The target was an ABM domain-containing protein from Actinomycetes, and the sequence used may represent only one of its domains.

Target sequence: MTYAFTYDVPINTEIYARIRAGIGPERPTGLIAHLAYGIENGLRYVEVWQSKDDWEAFEHDRLHPVVHPMLQEMLGFVPPEPPRATLDIIDAWTADHSLTP

The site combined loops with parts of neighbouring strands and helices, and the binder was a nanobody (VHH).

Starting binder: QVQLQESGGGLVQAGGSLRLSCAASGSPISGYIMGWYRQAPGKLRELVAAIDQFGITYYADSVKGRFTISRDNAKNTVYLQMNSLKAEDTAVYYCNAIRLGGSGVVHYWGQGTQVTVSS

In silico complex, binder last:
């Protein structure tokens, strides 16, 4: 089942670029779409994944190993995960493929 | 750049409550991660609580369930509600503002306010 959500992070585009560099260029298994755009005082991410398991594997194996040390260095602590707002994706069209729930 | 001034410290009996305020000037706090740190004599300064621009909070384990951080961006003020106070909470409490910018992180500090918890 498709897993989609949004969440906000209090970072700028330079910090975002450092995170992306740490994750590396390999496209994560199960990623359908990742959008990151500017909002007041931070960025909003939109995440669309083939499954919740695929997101969780990416989160644990690739995202957290980059962001947790960075947050510890910058803030002196690792904050709790940002709250997520679930999206009920009924259809998605991209340049590479279509998404069917 | 932001300037921070704490208030609300004092002497309180164990089990009591106290509310700290941190008034900010020079810049809106809406752009900062705000926090409270404390330092007891002979100890390192430690994080107590933090709240980000979106209202997401973090607490040190030693204060979870007893302390509450909040922000009022309209008043440019951050608060720390301290309940069920213990002798080990005795410290100077500092307000902190963090800006994530450019190539790094900038911390701004207040002067501190003394909290003394008597048994």
């Amino acid at each position: 089942m498709t897993y989609a959500f949004t969440y906000d992070v209090p970072i700028n585009t330079e910090i975002y670029a450092r995170i992306r560099a740490g994750i590396g260029p390999e496209r994560p298994t199960g990623l359908i779409a990742h959008l990151a755009y500017g909002i007041e005082n931070g960025l909003r991410y939109v995440e669309v994944w083939q499954s919740k398991d695929d997101w969780e594997a990416f989160e644990h194996d690739r995202l957290h190993p980059v962001v947790h040390p960075m947050l510890q260095e910058m803030l002196g602590f690792v904050p709790p995960e940002p709250p997520r707002a679930t999206l009920d994706i009924i259809d998605a069209w991209t340049a590479d493929h279509s998404l069917t729930p | 750049q932001v300037q921070l001034q704490e208030s609300g410290g004092g002497l309180v009996q164990a089990g009591g409550s106290l509310r700290l305020s941190c008034a900010a000037s020079g810049s809106p706090i809406s752009g900062y991660i705000m926090g409270w740190y404390r330092q007891a004599p002979g100890k390192l300064r430690e994080l107590v609580a933090a709240i980000d621009q979106f209202g997401i909070t973090y607490y040190a384990d030693s204060v979870k369930g007893r302390f509450t951080i909040s922000r009022d961006n309209a008043k440019n003020t951050v608060y720390l509600q301290m309940n069920s106070l213990k002798a080990e909470d005795t410290a100077v409490y500092y307000c902190n503002a963090i800006r994530l910018g450019g190539s790094g992180v900038v911390h701004y500090w207040g002067q501190g306010t003394q909290v003394t918890v008597s048994s």

Numbering runs sequentially along each chain, without an antibody scheme. Initially, the binder's CDR2 lay against target Asp8 to Pro10, Ile39, Asn41, Phe77, Pro80 and Pro83. CDR1 reached target Asn41 and Leu75, CDR3 met Met74 and Leu75, and the framework touched Phe77. All structures and binding effects here were calculated, and only experiments could confirm them.

## Variant 1

Phe54 to Tyr altered a CDR2 ring resting against target Asp8, Val9, Pro10 and Ile39. The result was a large predicted loss against the starting design. No reliable pose emerged, so contacts could not explain the cost of the added hydroxyl.

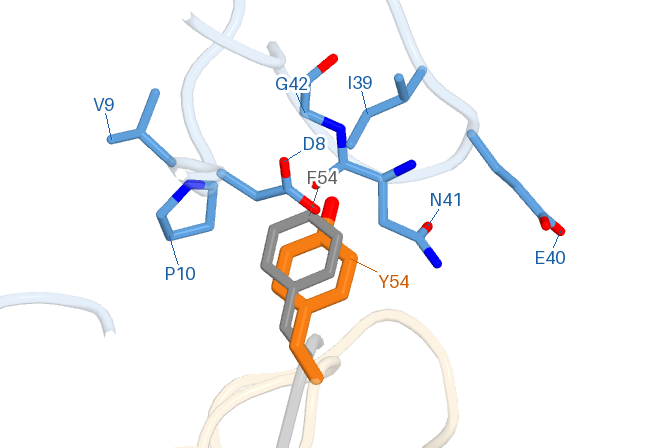
Phe54 to Tyr, with the old side chain gray, the new one orange, and target Asp8 to Pro10 and Ile39 to Gly42 blue. Dashes in these pictures mark polar contacts in a single prediction; the text goes by what most predictions agree on, which may be fewer bonds.

## Variant 2

Asp52 to Gly removed a CDR2 side chain touching target Pro10. A large predicted loss followed, and the binder's placement became uncertain. Glycine may have given up that packing and loosened the loop.

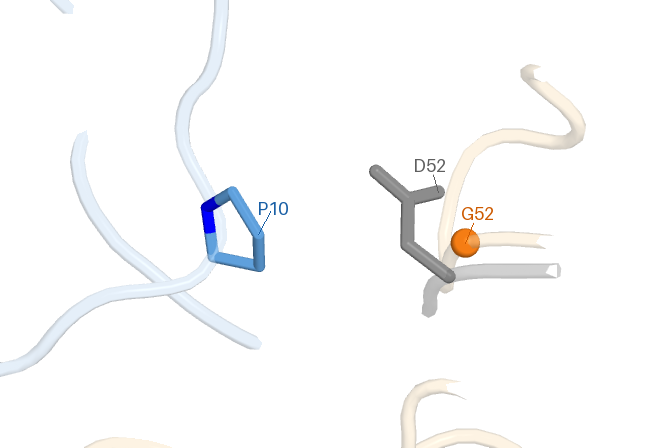
Asp52 to Gly beside target Pro10.

## Variant 3

Phe54 to Asn put a small amide in place of the ring contacting target Asp8 to Pro10 and Ile39. It brought a large predicted loss, with no dependable pose. Both replacements so far had added polarity, suggesting a preference for a nonpolar ring.

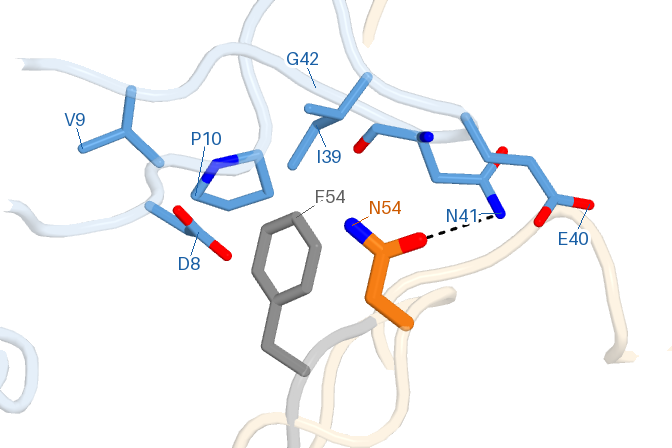
Phe54 to Asn with target Asp8 to Pro10 and Ile39 to Gly42.

## Variant 4

Ser30 to Thr changed a CDR1 residue whose backbone hydrogen-bonded to target Asn41. Predicted binding was essentially unchanged, and the starting design remained the incumbent. The bond persisted, probably because it did not depend on the side chain, and binder Leu100 picked up contact with target Asn12.

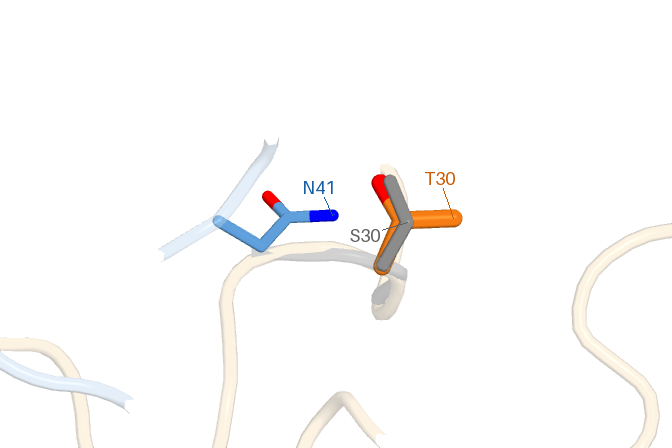
Ser30 to Thr beside target Asn41.

## Variant 5

Tyr58 to Leu replaced a CDR2 aromatic lying against target Phe77 and Pro80. A predicted gain made this variant the incumbent. Leucine kept the same partners, and its smaller, nonpolar side chain may have fitted those hydrophobic rings more comfortably.

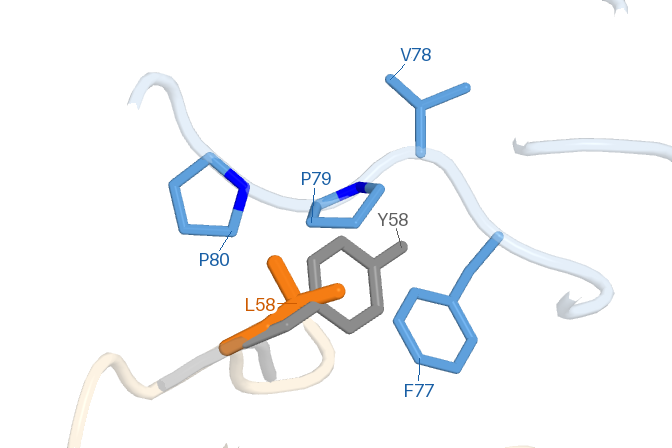
Tyr58 to Leu with target Phe77 to Pro80.

## Variant 6

Ile33 to Val in CDR1 came with Ser103 to Ala in CDR3. The isoleucine had touched target Leu75, and the serine's backbone had hydrogen-bonded to target Arg18. Together they gave a large predicted loss.

Val33 only grazed target Phe77, and Ala103 only grazed target Glu14. Binder Gln53 gained target Pro10, while binder Leu100 traded target Ile11 for Leu75. The lost packing or the lost bond could have been responsible.

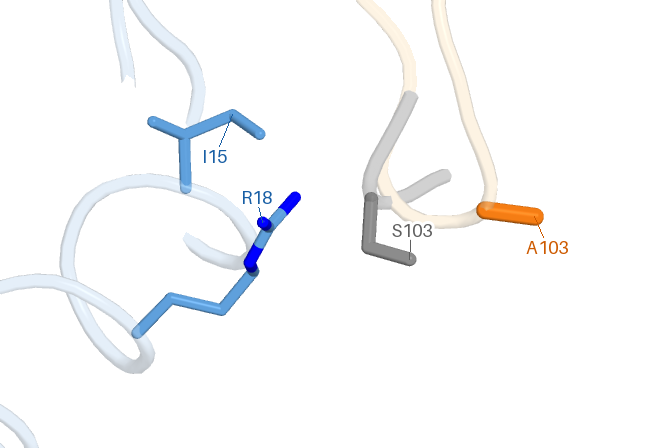
Ser103 to Ala near target Ile15 and Arg18.

## Variant 7

Gly31 to Tyr and Val105 to Ile enlarged a CDR1 residue skimming target Asn41 and a CDR3 residue resting on target Met74. The predicted loss was large. Neither found a new partner, and binder Leu100 left target Ile11, perhaps because the extra bulk shifted CDR3.

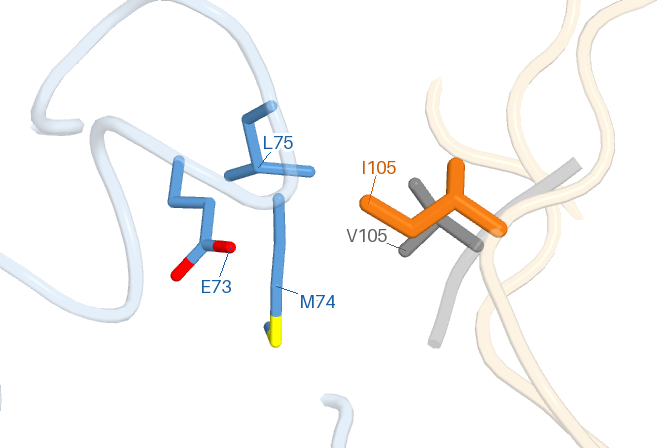
Val105 to Ile with target Glu73, Met74 and Leu75.

## Variant 8

Gly31 to Thr was paired with Leu100 to Glu in CDR3. The glycine had lightly brushed target Asn41, and the leucine had lain against target Ile11. This pair produced a predicted loss.

Thr31 remained peripheral, Glu100 met target Asn12 and Ile15 instead of Ile11, and binder Ser30 lost its bond to target Asn41. A charge may have suited the isoleucine surface poorly, though its effect was not isolated.

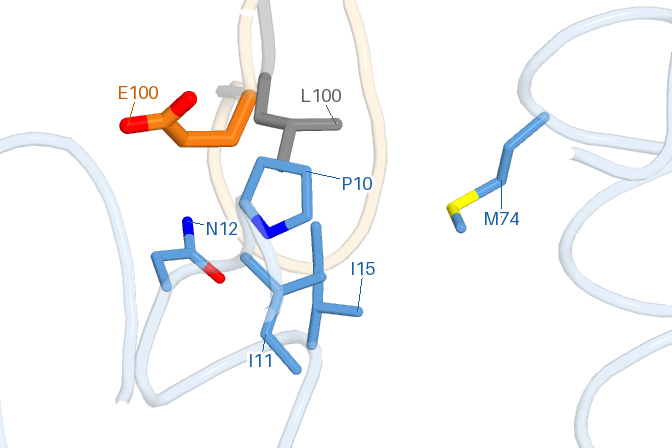
Leu100 to Glu among target Pro10, Ile11, Asn12, Ile15 and Met74.

## Variant 9

Ile56 to Val trimmed a CDR2 residue touching target Pro80 and Pro83, while Gly101 to Met changed a CDR3 position with no consistent partner. The variant showed a predicted gain, and both mutations were carried forward. Val56 retained both prolines, and Met101 made marginal contact with target Asn12. These contacts did not reveal which mutation helped.

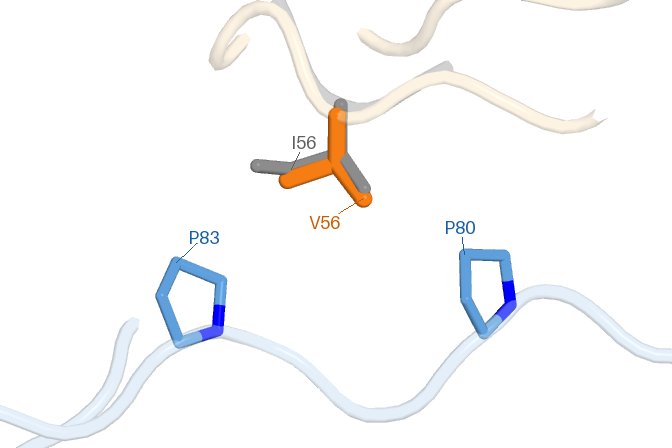
Ile56 to Val beside target Pro80 and Pro83.

## Variant 10

Leu58 to Arg and Gly102 to Lys introduced positive charges. The leucine had contacted target Phe77 and Pro80, and the CDR3 glycine's backbone had bonded to target Asn12. A large predicted loss resulted.

Arg58 kept those partners and hydrogen-bonded to the backbone of target Val78. Lys102 exchanged the Asn12 bond for contact with target Glu14, and binder Ser103 lost its bond and packing with target Arg18. Disturbing CDR3, or placing charge against hydrophobic rings, may have outweighed the new bond.

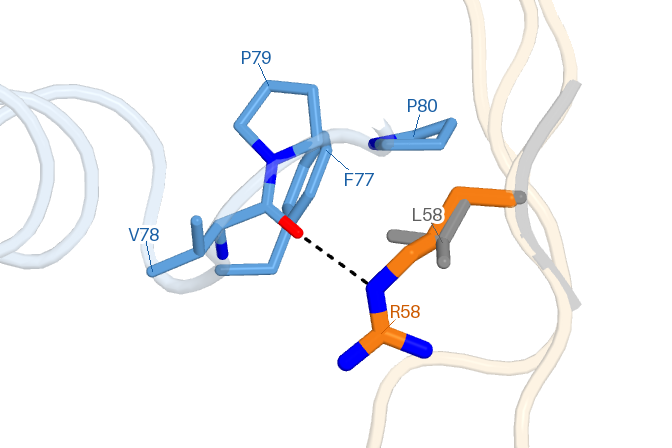
Leu58 to Arg with target Phe77 to Pro80.

## Variant 11

Gln53 to Pro changed a CDR2 residue leaning on target Asn41. It yielded a predicted gain and became the incumbent. Pro53 touched target Pro10 as well as Asn41, and its ring may have steadied the loop while adding nonpolar contact.

In CDR3, Leu100 traded target Ile15 for Asn12, Ser103 reached target Glu14, and His107 hydrogen-bonded to the backbone of target Met74.

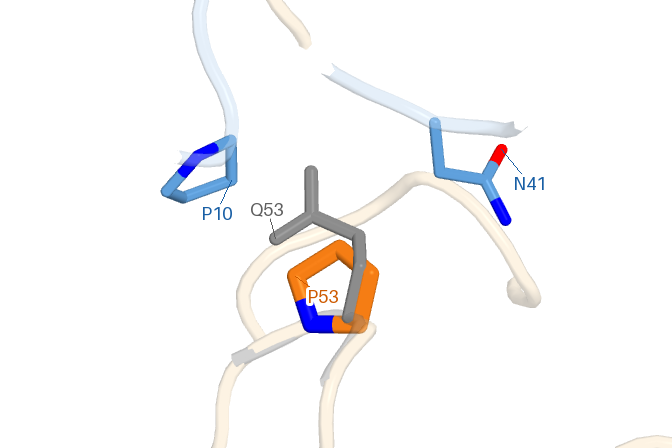
Gln53 to Pro with target Pro10 and Asn41.

## Variant 12

Asp52 to Ser and Pro53 to Ile replaced neighbours that both touched target Pro10, the proline also meeting target Asn41. They caused a large predicted loss, and the complex could not be modelled with confidence. A change in CDR2 shape was plausible, but neither mutation could be singled out.

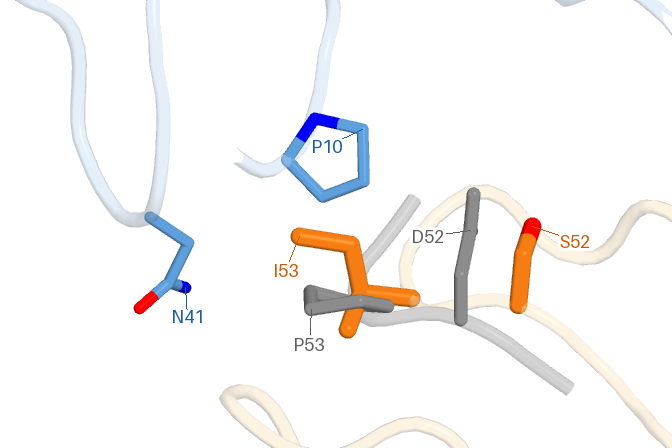
Asp52 to Ser and Pro53 to Ile near target Pro10 and Asn41.

## Variant 13

Leu100 to Ile rebranched the side chain against target Ile11 and Asn12. Predicted binding held level, so the incumbent stayed. Ile100 added target Ile15, but binder His107 lost its bond to target Met74 and its contact with Leu75, possibly cancelling any benefit.

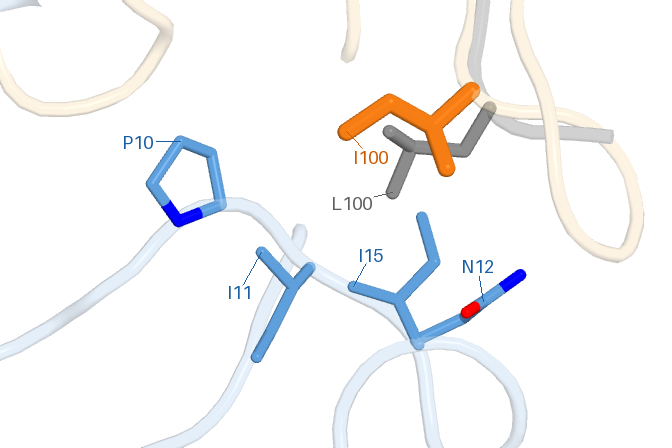
Leu100 to Ile among target Pro10, Ile11, Asn12 and Ile15.

## Variant 14

Ser30 to Gly and Gly102 to Pro altered residues whose backbones bonded to target Asn41 and Asn12, respectively. The outcome was a large predicted loss.

Gly30 kept its bond, but Pro102 only skimmed target Asn12 and Glu14. Binder Leu100 lost target Asn12, and binder Ser103 lost target Glu14 and its bond to Arg18. Proline, which restricts the backbone and lacks an amide hydrogen, may have distorted CDR3, though it was not tested alone.

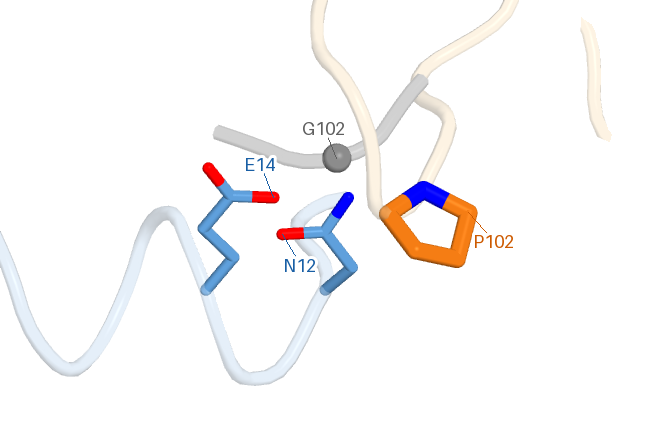
Gly102 to Pro near target Asn12 and Glu14.

## Variant 15

Phe54 to Tyr recurred on the current incumbent, where the ring still met target Asp8 to Pro10 and Ile39. Again the predicted loss was large.

Tyr54 kept those partners and hydrogen-bonded to the backbones of target Asn41 and Gly42, while binder Ser103 and His107 lost target Glu14 and Leu75, respectively. Burying the hydroxyl, or shifting the binder to accommodate it, may have cost more than the bonds returned.

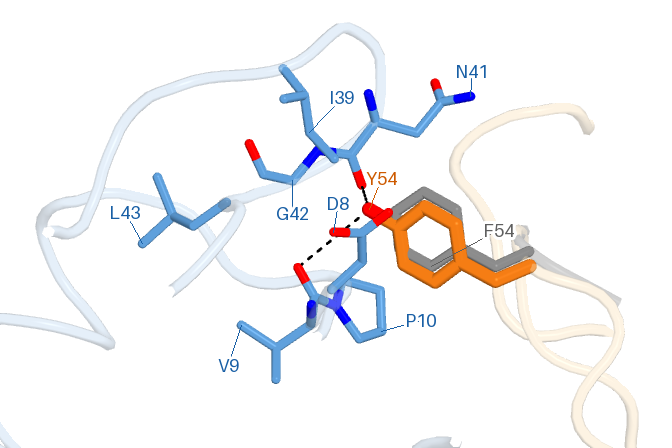
Phe54 to Tyr with target Asp8 to Pro10, Ile39 and Asn41 to Leu43.

## Variant 16

Leu58 to Phe came with His107 to Tyr. The leucine had touched target Phe77 and Pro80, while the histidine had bonded to target Met74 and rested on Leu75. A predicted loss left the incumbent in place.

Phe58 kept its partners, and Tyr107 kept the bond but not the packing. Binder Leu100 traded target Asn12 for Met74, and binder Ser103 lost target Glu14 and its Arg18 bond. Either larger side chain could have displaced CDR3.

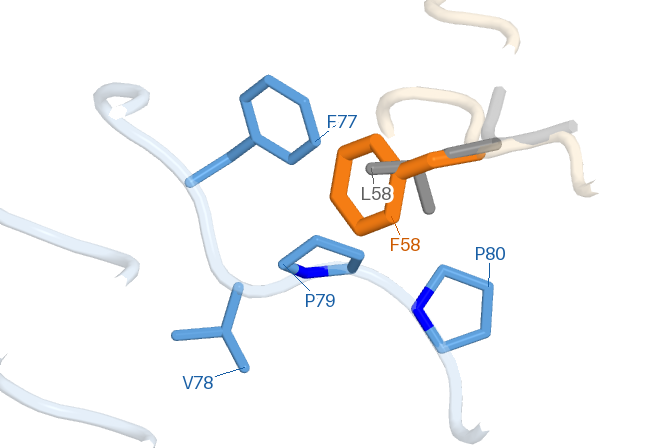
Leu58 to Phe with target Phe77 to Pro80.

## Final design

Variant 11 was the best overall, with a confidently modelled interface and a large predicted gain over the start. It carried Tyr58 to Leu, Ile56 to Val, Gly101 to Met and Gln53 to Pro.

Final binder: QVQLQESGGGLVQAGGSLRLSCAASGSPISGYIMGWYRQAPGKLRELVAAIDPFGVTLYADSVKGRFTISRDNAKNTVYLQMNSLKAEDTAVYYCNAIRLMGSGVVHYWGQGTQVTVSS

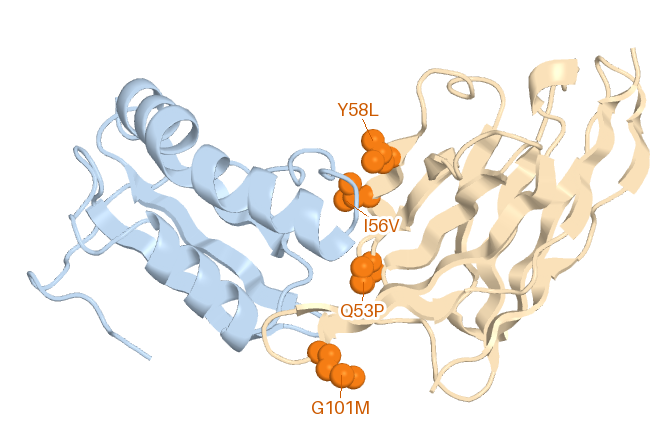
The final complex, with the target pale blue, the binder pale orange and the changed side chains as orange spheres.

The predictions favored a largely nonpolar CDR2 face: Phe54 against target Asp8 to Pro10 and Ile39, rigid Pro53 alongside Asp52 at target Pro10, and aliphatic Val56 and Leu58 on the target loop bearing Phe77, Pro80 and Pro83. Binder Leu47 and Ala50 also covered target Phe77, while binder Ile33, Ile98, Val105 and His107 met target Met74 or Leu75.

In CDR3, they favored leucine or isoleucine at position 100 against target Ile11, with small Gly102 and Ser103 making backbone bonds to target Asn12 and Arg18. They argued against polarity at binder position 54 and glycine at 52. Paired mutations suggested, less firmly, avoiding charge or bulk at 58, charge at 100, and replacement of Gly102. A new hydrogen bond did not ensure a predicted gain when CDR3 contacts were lost along with it.